# Editing a minibinder against a Mesorhizobium hydrogenase expression/formation protein

Target, the hydrogenase expression/formation protein: MPSYLVRVLREQMRLPIVDEASIDTFLAPAADKAEHAILFFTGDPALRPEADDVAVVLPELLRAFPGRVRGAIVLRAAEDKLKPRFNVVVMPSLVVTRGAQPLGVIGKIRDWSEYMEKIGNWLSADAPVMAASGGSKVEITHAGNQIAR

Starting binder, 93 residues: MNFVLDRPRVRIIARIDKDEETGGYELIAILFLDKGLNPEEVRRSLFEQLGTEVRSYEKRKLRIVKYFPESVSPEEIVRLVSEPVEEVIEELQ

The predicted pose of the binder on its target:
Amino acid sequence: MPSYLVRVLREQMRLPIVDEASIDTFLAPAADKAEHAILFFTGDPALRPEADDVAVVLPELLRAFPGRVRGAIVLRAAEDKLKPRFNVVVMPSLVVTRGAQPLGVIGKIRDWSEYMEKIGNWLSADAPVMAASGGSKVEITHAGNQIAR
Amino acid sequence: MNFVLDRPRVRIIARIDKDEETGGYELIAILFLDKGLNPEEVRRSLFEQLGTEVRSYEKRKLRIVKYFPESVSPEEIVRLVSEPVEEVIEELQ
């Protein structure tokens, strides 16, 4: 069941929901669309209540960069398949992209100044693209990682 | 309805939504506190003034969820939340 605040993002902010089939169309360049995007990986709200807090903050993040970023919500069922492509390790996360290329990830909820600094830096014309993670590793055994259920 | 309060010591980003079951309103607010404030002192004072749970979490953030009856307008809700926050922040410096 989608959380109340994720529903509000979809209905009132009209943010699209993307999955593995639609995400490249969403990210594709277009003359009348911002080059950059913010992708919202929510996680399970029952397990990660901070997802609702990020949902409250996300509209203001988009307004802070008017005309420069588009927002989308990643479909819950698609998150596991899309995480490796966008270097998402923890939930909730916001991913900032240039076209289809990830520029950075902000996990959990952060201070406002951290959002402004990181997103502002990533929107610069010379921001480096993140290296993809080494693909999906099937390893519970690489003990440095927390696994969200 | 969204509202934002941006002051030197605190930023509030909030939503006020109609609760279809009760006809009243639910407020959810995230407060971003300045480094000079003690988050636990702010949390306690706001709990006392607002009569609702105030949750703190890392990096000096507070979360408030409060329900208001249908008779309280969204504009009044903004004042009922923002004024106690400003008062607490001013007192605790």
């Amino acid at each position: 069941m989608p959380s109340y605040l994720v529903r509000v993002l979809r209905e009132q902010m009209r943010l699209p929901i993307v999955d593995e089939a639609s995400i490249d169309t969403f990210l594709a360049p277009a003359a009348d669309k911002a080059e950059h995007a913010i992708l919202f990986f929510t996680g399970d709200p029952a397990l990660r209540p901070e997802a609702d807090d990020v949902a409250v903050v996300l509209p203001e993040l988009l307004r802070a960069f008017p005309g420069r970023v588009r927002g989308a919500i990643v479909l819950r069922a698609a998150e596991d398949k899309l995480k490796p492509r966008f270097n998402v390790v923890v939930m909730p996360s916001l991913v900032v992209t240039r076209g289809a290329q990830p520029l950075g990830v902000i996990g959990k909820i952060r201070d406002w100044s951290e959002y402004m600094e990181k997103i502002g830096n990533w929107l610069s014309a010379d921001a480096p693209v993140m290296a993809a993670s080494g693909g999906s590793k099937v390893e519970i055994t690489h003990a440095g990682n927390q696994i969200a259920r | 309805m969204n509202f934002v309060l941006d002051r030197p010591r605190v930023r509030i980003i909030a939503r006020i939504d109609k609760d279809e079951e009760t006809g009243g309103y639910e407020l959810i607010a995230i407060l971003f506190l300045d480094k000079g404030l003690n988050p636990e002192e702010v949390r306690r004072s706001l709990f006392e003034q607002l009569g609702t749970e105030v949750r703190s979490y890392e990096k000096r953030k507070l979360r408030i969820v409060k329900y208001f009856p249908e008779s309280v307008s969204p504009e009044e809700i903004v004042r009922l939340v923002s004024e106690p926050v400003e008062e607490v922040i001013e007192e605790l410096q």

The target's site is mostly helical, with hydrophobic V56, V57 and W112 near acidic D53 and E60, and a loop carrying I109, R110 and D111. The binder meets it mainly with β-strands.

All structures and binding outcomes here are computed, not measured. Each variant is compared with the template, the best design so far.

## I30Y

Problem: Binder I30, on strand 3, rests against target D53 and V56. Would I30Y disrupt binding?

Solution: Yes, predicted binding is weaker, and the template stays. The variant cannot be placed reliably on the target, so its contacts are unknown. An aromatic ring may be too bulky here.

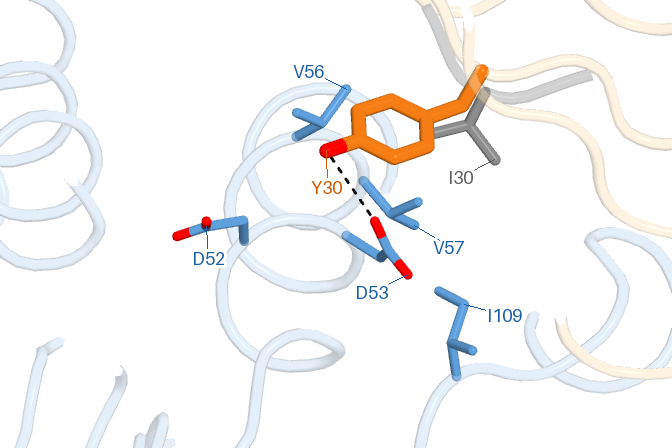
I30Y near target D53, V56 and V57, with the old side chain gray, the new one orange and target residues blue. Each close-up shows one of several predicted models, with close polar atoms joined by dashes; a bond that most other predictions lack is treated as absent in the text.

## R11K

Problem: Binder R11, on strand 2, lies against target W112. Which binds more strongly, R11K or the template?

Solution: The variant is predicted to be stronger and becomes the template. Lysine keeps the W112 contact and adds a salt bridge to target E60. That pairing may help, although it comes and goes in later models.

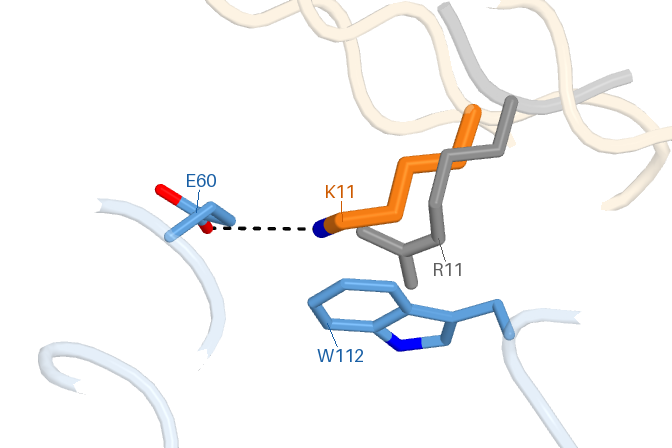
R11K beside target E60 and W112.

## D17E

Problem: Binder D17, on strand 2, touches and hydrogen-bonds to target Y4. Does binding drop after D17E?

Solution: No, predicted binding stays level, and D17 is kept. The longer glutamate touches target Y4 and V8 and hydrogen-bonds to Q12 instead, apparently an even trade.

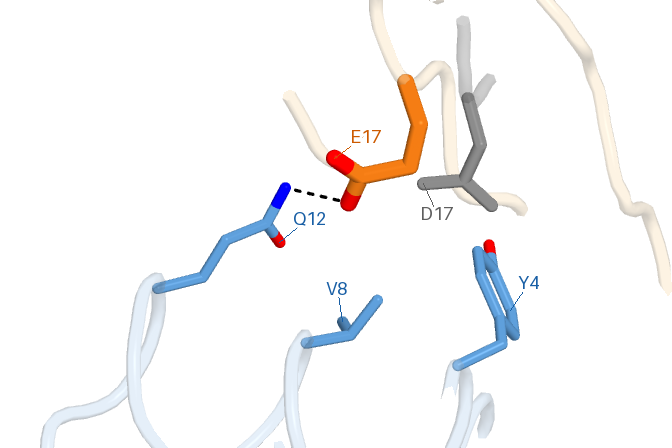
D17E with target Y4, V8 and Q12.

## K61I

Problem: Binder K61, on strand 5, contacts target I109 and R110 and forms a salt bridge with D111. Is it correct that K61I outperforms the template?

Solution: Correct; predicted binding improves greatly, making this the template. Isoleucine sits against all three loop residues. Binder Y57 also gains contact with target E50, and binder E58 pairs with target R110. A hydrophobic side chain probably suits this loop better than a positive charge beside R110.

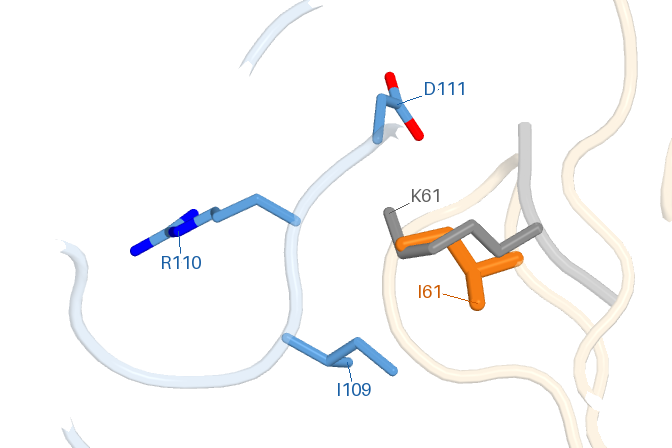
K61I at target I109, R110 and D111.

## N2F

Problem: Binder N2, on strand 1, has no steady target contact. Would N2F disrupt binding?

Solution: No, modelled binding looks undisturbed, and the template stands. Phenylalanine reaches target V8, V56 and P59, and binder K11 pairs with target E60, but binder R15 loses its hydrogen bond to target Q12. These changes may cancel out.

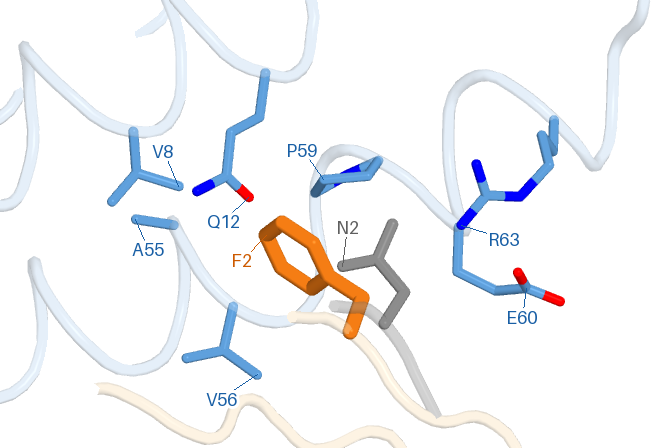
N2F near target V8, V56 and P59.

## R63P

Problem: Binder R63, on strand 5, touches target D53 and forms a salt bridge with it. How does R63P rank against the template?

Solution: They look equivalent in prediction, so arginine stays. Proline still touches D53, while binder R55 takes over the salt bridge, which may compensate.

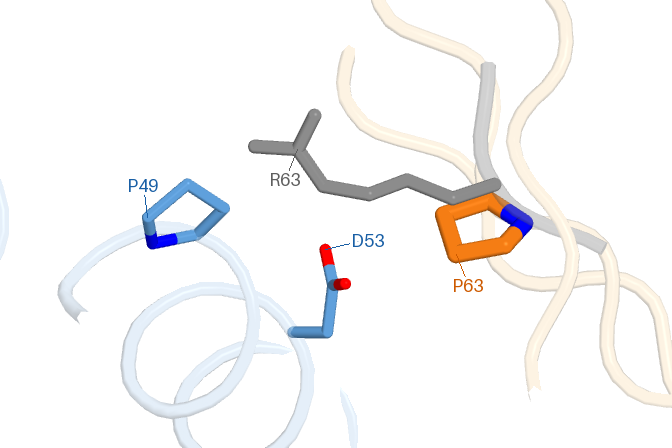
R63P with target P49 and D53.

## I28L

Problem: Binder I28, on strand 3, contacts target Y4 and V56. Does I28L lower binding?

Solution: No, predicted binding rises instead, and the variant becomes the template. Leucine keeps V56 and exchanges Y4 for target D52. Since the two side chains are equal in size, the gain probably comes from shape.

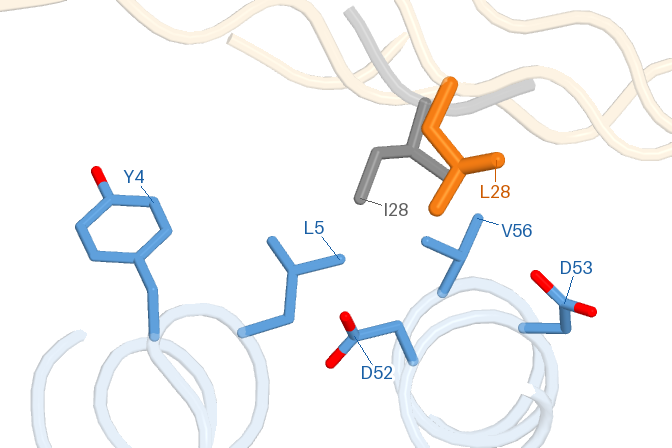
I28L among target Y4, D52 and V56.

## P84A

Problem: Binder P84, in helix 2, makes no lasting contact with the target. Is it correct that P84A beats the template?

Solution: Incorrect; predicted performance is on par, and proline stays. Alanine is also away from the interface. Binder R15 loses contact with target V56, at no evident cost.

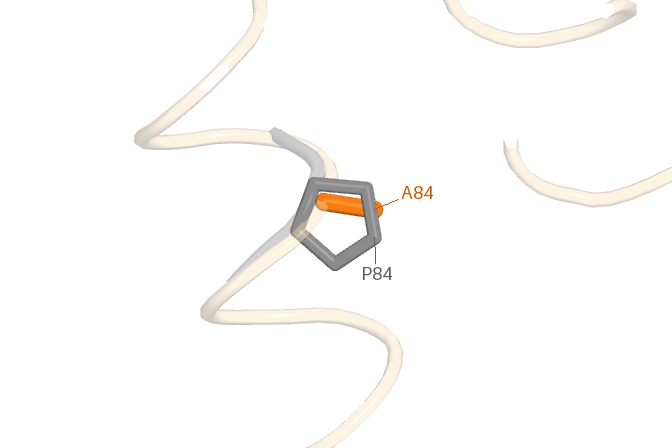
P84A, with no target residue close enough to be drawn.

## I30F

Problem: In the current template, binder I30 touches target D53 and V57. Would I30F disrupt binding?

Solution: Yes, predicted binding falls sharply, so isoleucine stays. Phenylalanine touches target D53, V56 and I109. Binder K11 and R60 gain contacts with target E60 and D111 respectively, while binder L28 loses target D52. As with tyrosine, the ring may be too large, shifting how the strands sit.

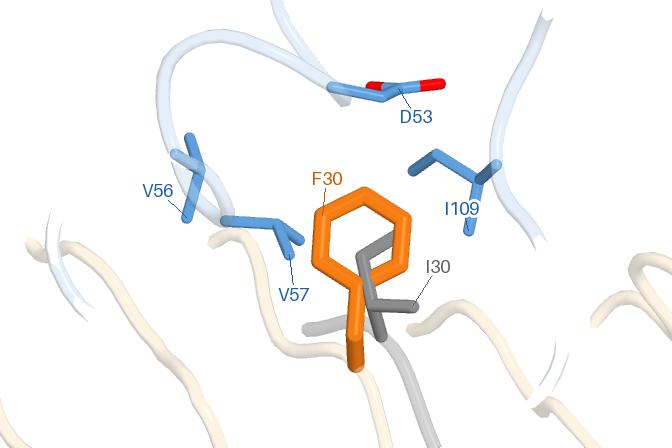
I30F among target D53, V56, V57 and I109.

## Y57K

Problem: Binder Y57, on strand 4, lies against target E50, D53 and I109 and hydrogen-bonds to D53. Which binds more strongly, Y57K or the template?

Solution: Neither; the predictions are comparable, and tyrosine is kept. Lysine forms a salt bridge with D53, perhaps offsetting the lost ring contacts. Binder R15 also loses its hydrogen bond to target Q12.

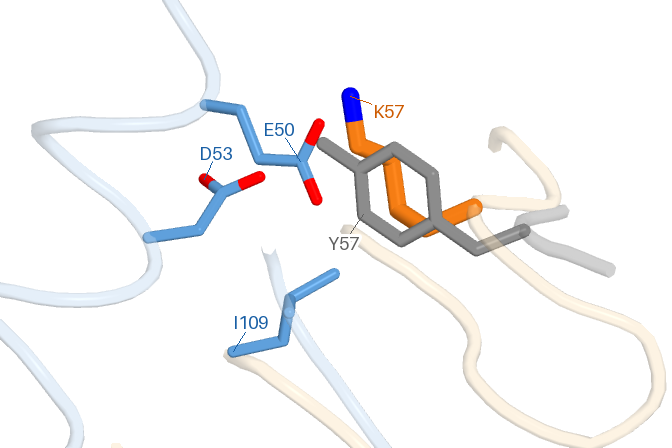
Y57K with target E50, D53 and I109.

## I61D

Problem: Binder I61 nestles against target I109, R110 and D111. Does binding go down after I61D?

Solution: Yes, predicted binding drops steeply, and the template stands. Aspartate only grazes I109. It probably offers too little hydrophobic surface and may be repelled by D111. Both charged residues tried here trail isoleucine.

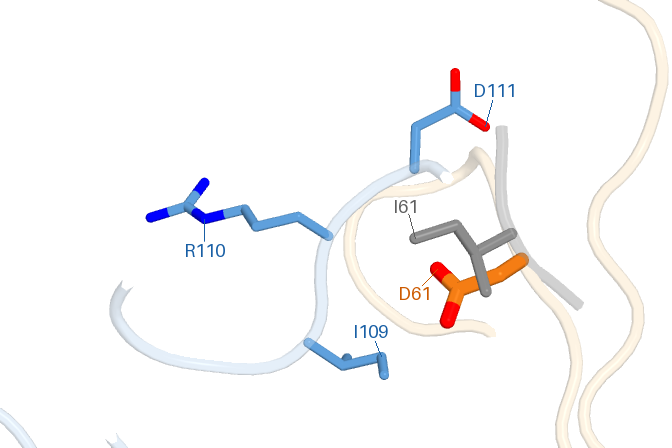
I61D at target I109, R110 and D111.

## F32L

Problem: Binder F32, on strand 3, contacts target V57, D111 and W112. Is it correct that F32L outperforms the template?

Solution: Incorrect; it is predicted to do far worse, so phenylalanine stays. No trustworthy bound arrangement emerges, leaving the cause uncertain. Leucine may be too small to replace the ring between V57 and W112.

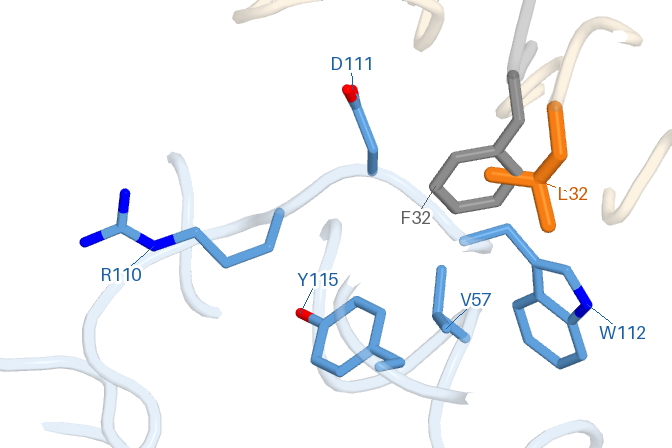
F32L near target V57, D111 and W112.

## L28M

Problem: Binder L28 sits against target D52 and V56. Would L28M disrupt binding?

Solution: Yes, computed binding weakens, and leucine is retained. Methionine keeps both contacts and adds target L5, while binder I30 gains target V56. These contacts do not explain the loss, though methionine's flexibility may carry a cost.

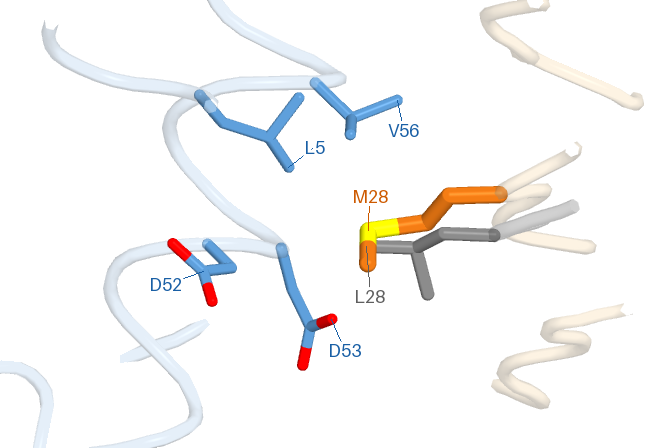
L28M among target L5, D52 and V56.

## D17T

Problem: Binder D17 touches target Y4 and hydrogen-bonds to it. How does D17T rank against the template?

Solution: The two are predicted to bind about equally, and aspartate stays. Threonine touches Y4 without the hydrogen bond, suggesting that this bond contributes little.

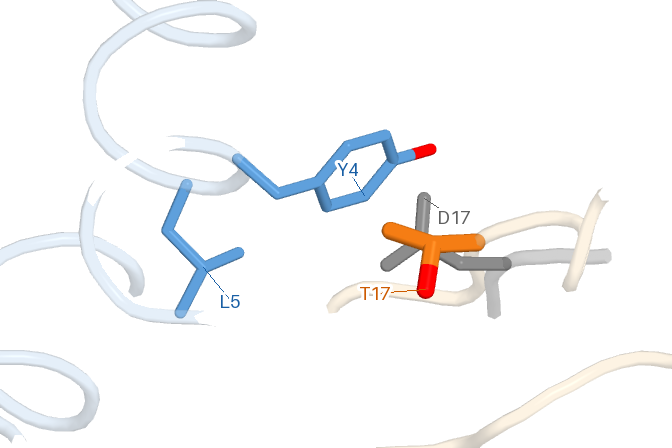
D17T beside target Y4 and L5.

## Y57Q

Problem: Binder Y57 contacts target E50, D53 and I109, with a hydrogen bond to D53. Does binding fall after Y57Q?

Solution: No, predicted binding holds steady, and the template is unchanged. Glutamine keeps the hydrogen bond, and binder E58 picks up target I109. As with lysine, a polar link to D53 seems sufficient.

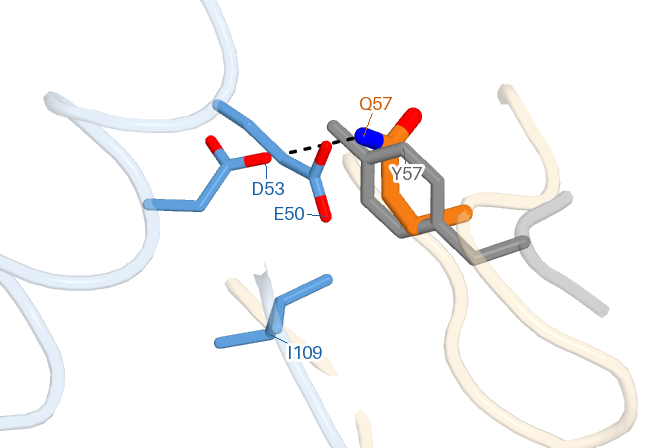
Y57Q with target E50, D53 and I109.

## What this target wants

The best design is R11K+I28L+K61I: MNFVLDRPRVKIIARIDKDEETGGYELLAILFLDKGLNPEEVRRSLFEQLGTEVRSYEKRILRIVKYFPESVSPEEIVRLVSEPVEEVIEELQ

It is predicted to bind far better than the starting binder, with a confidently modelled interface.

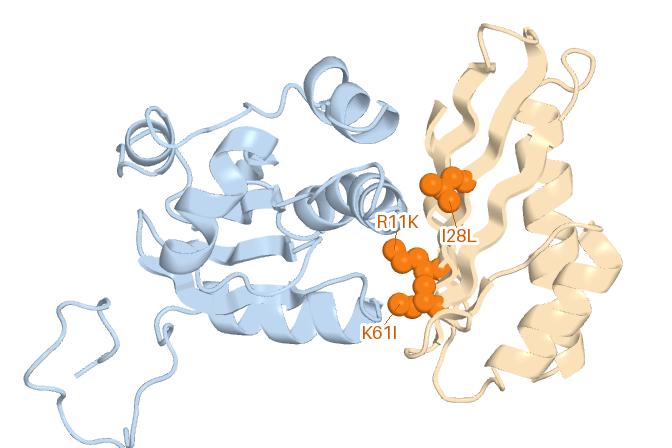
The final complex, with the target pale blue, the binder pale orange and side chains that differ from the start as orange spheres.

The predictions favor a closely fitted hydrophobic center on the binder: leucine at 28 against target D52 and V56, isoleucine at 30 against D53 and V57, phenylalanine at 32 beside W112, and isoleucine at 61 on the I109–D111 loop. Binder I13 also contacts target V56, V57, E60 and W112, but is untested.

Around that center, they favor lysine over arginine at binder position 11. Position 57 accepts tyrosine, lysine or glutamine, each making a polar link to target D53. The edits tried at binder positions 2, 17, 63 and 84 make little difference.

The predictions argue against aromatic rings at binder position 30, leucine at 32, methionine at 28, and lysine or aspartate at 61. Fit appears to matter more than adding contacts.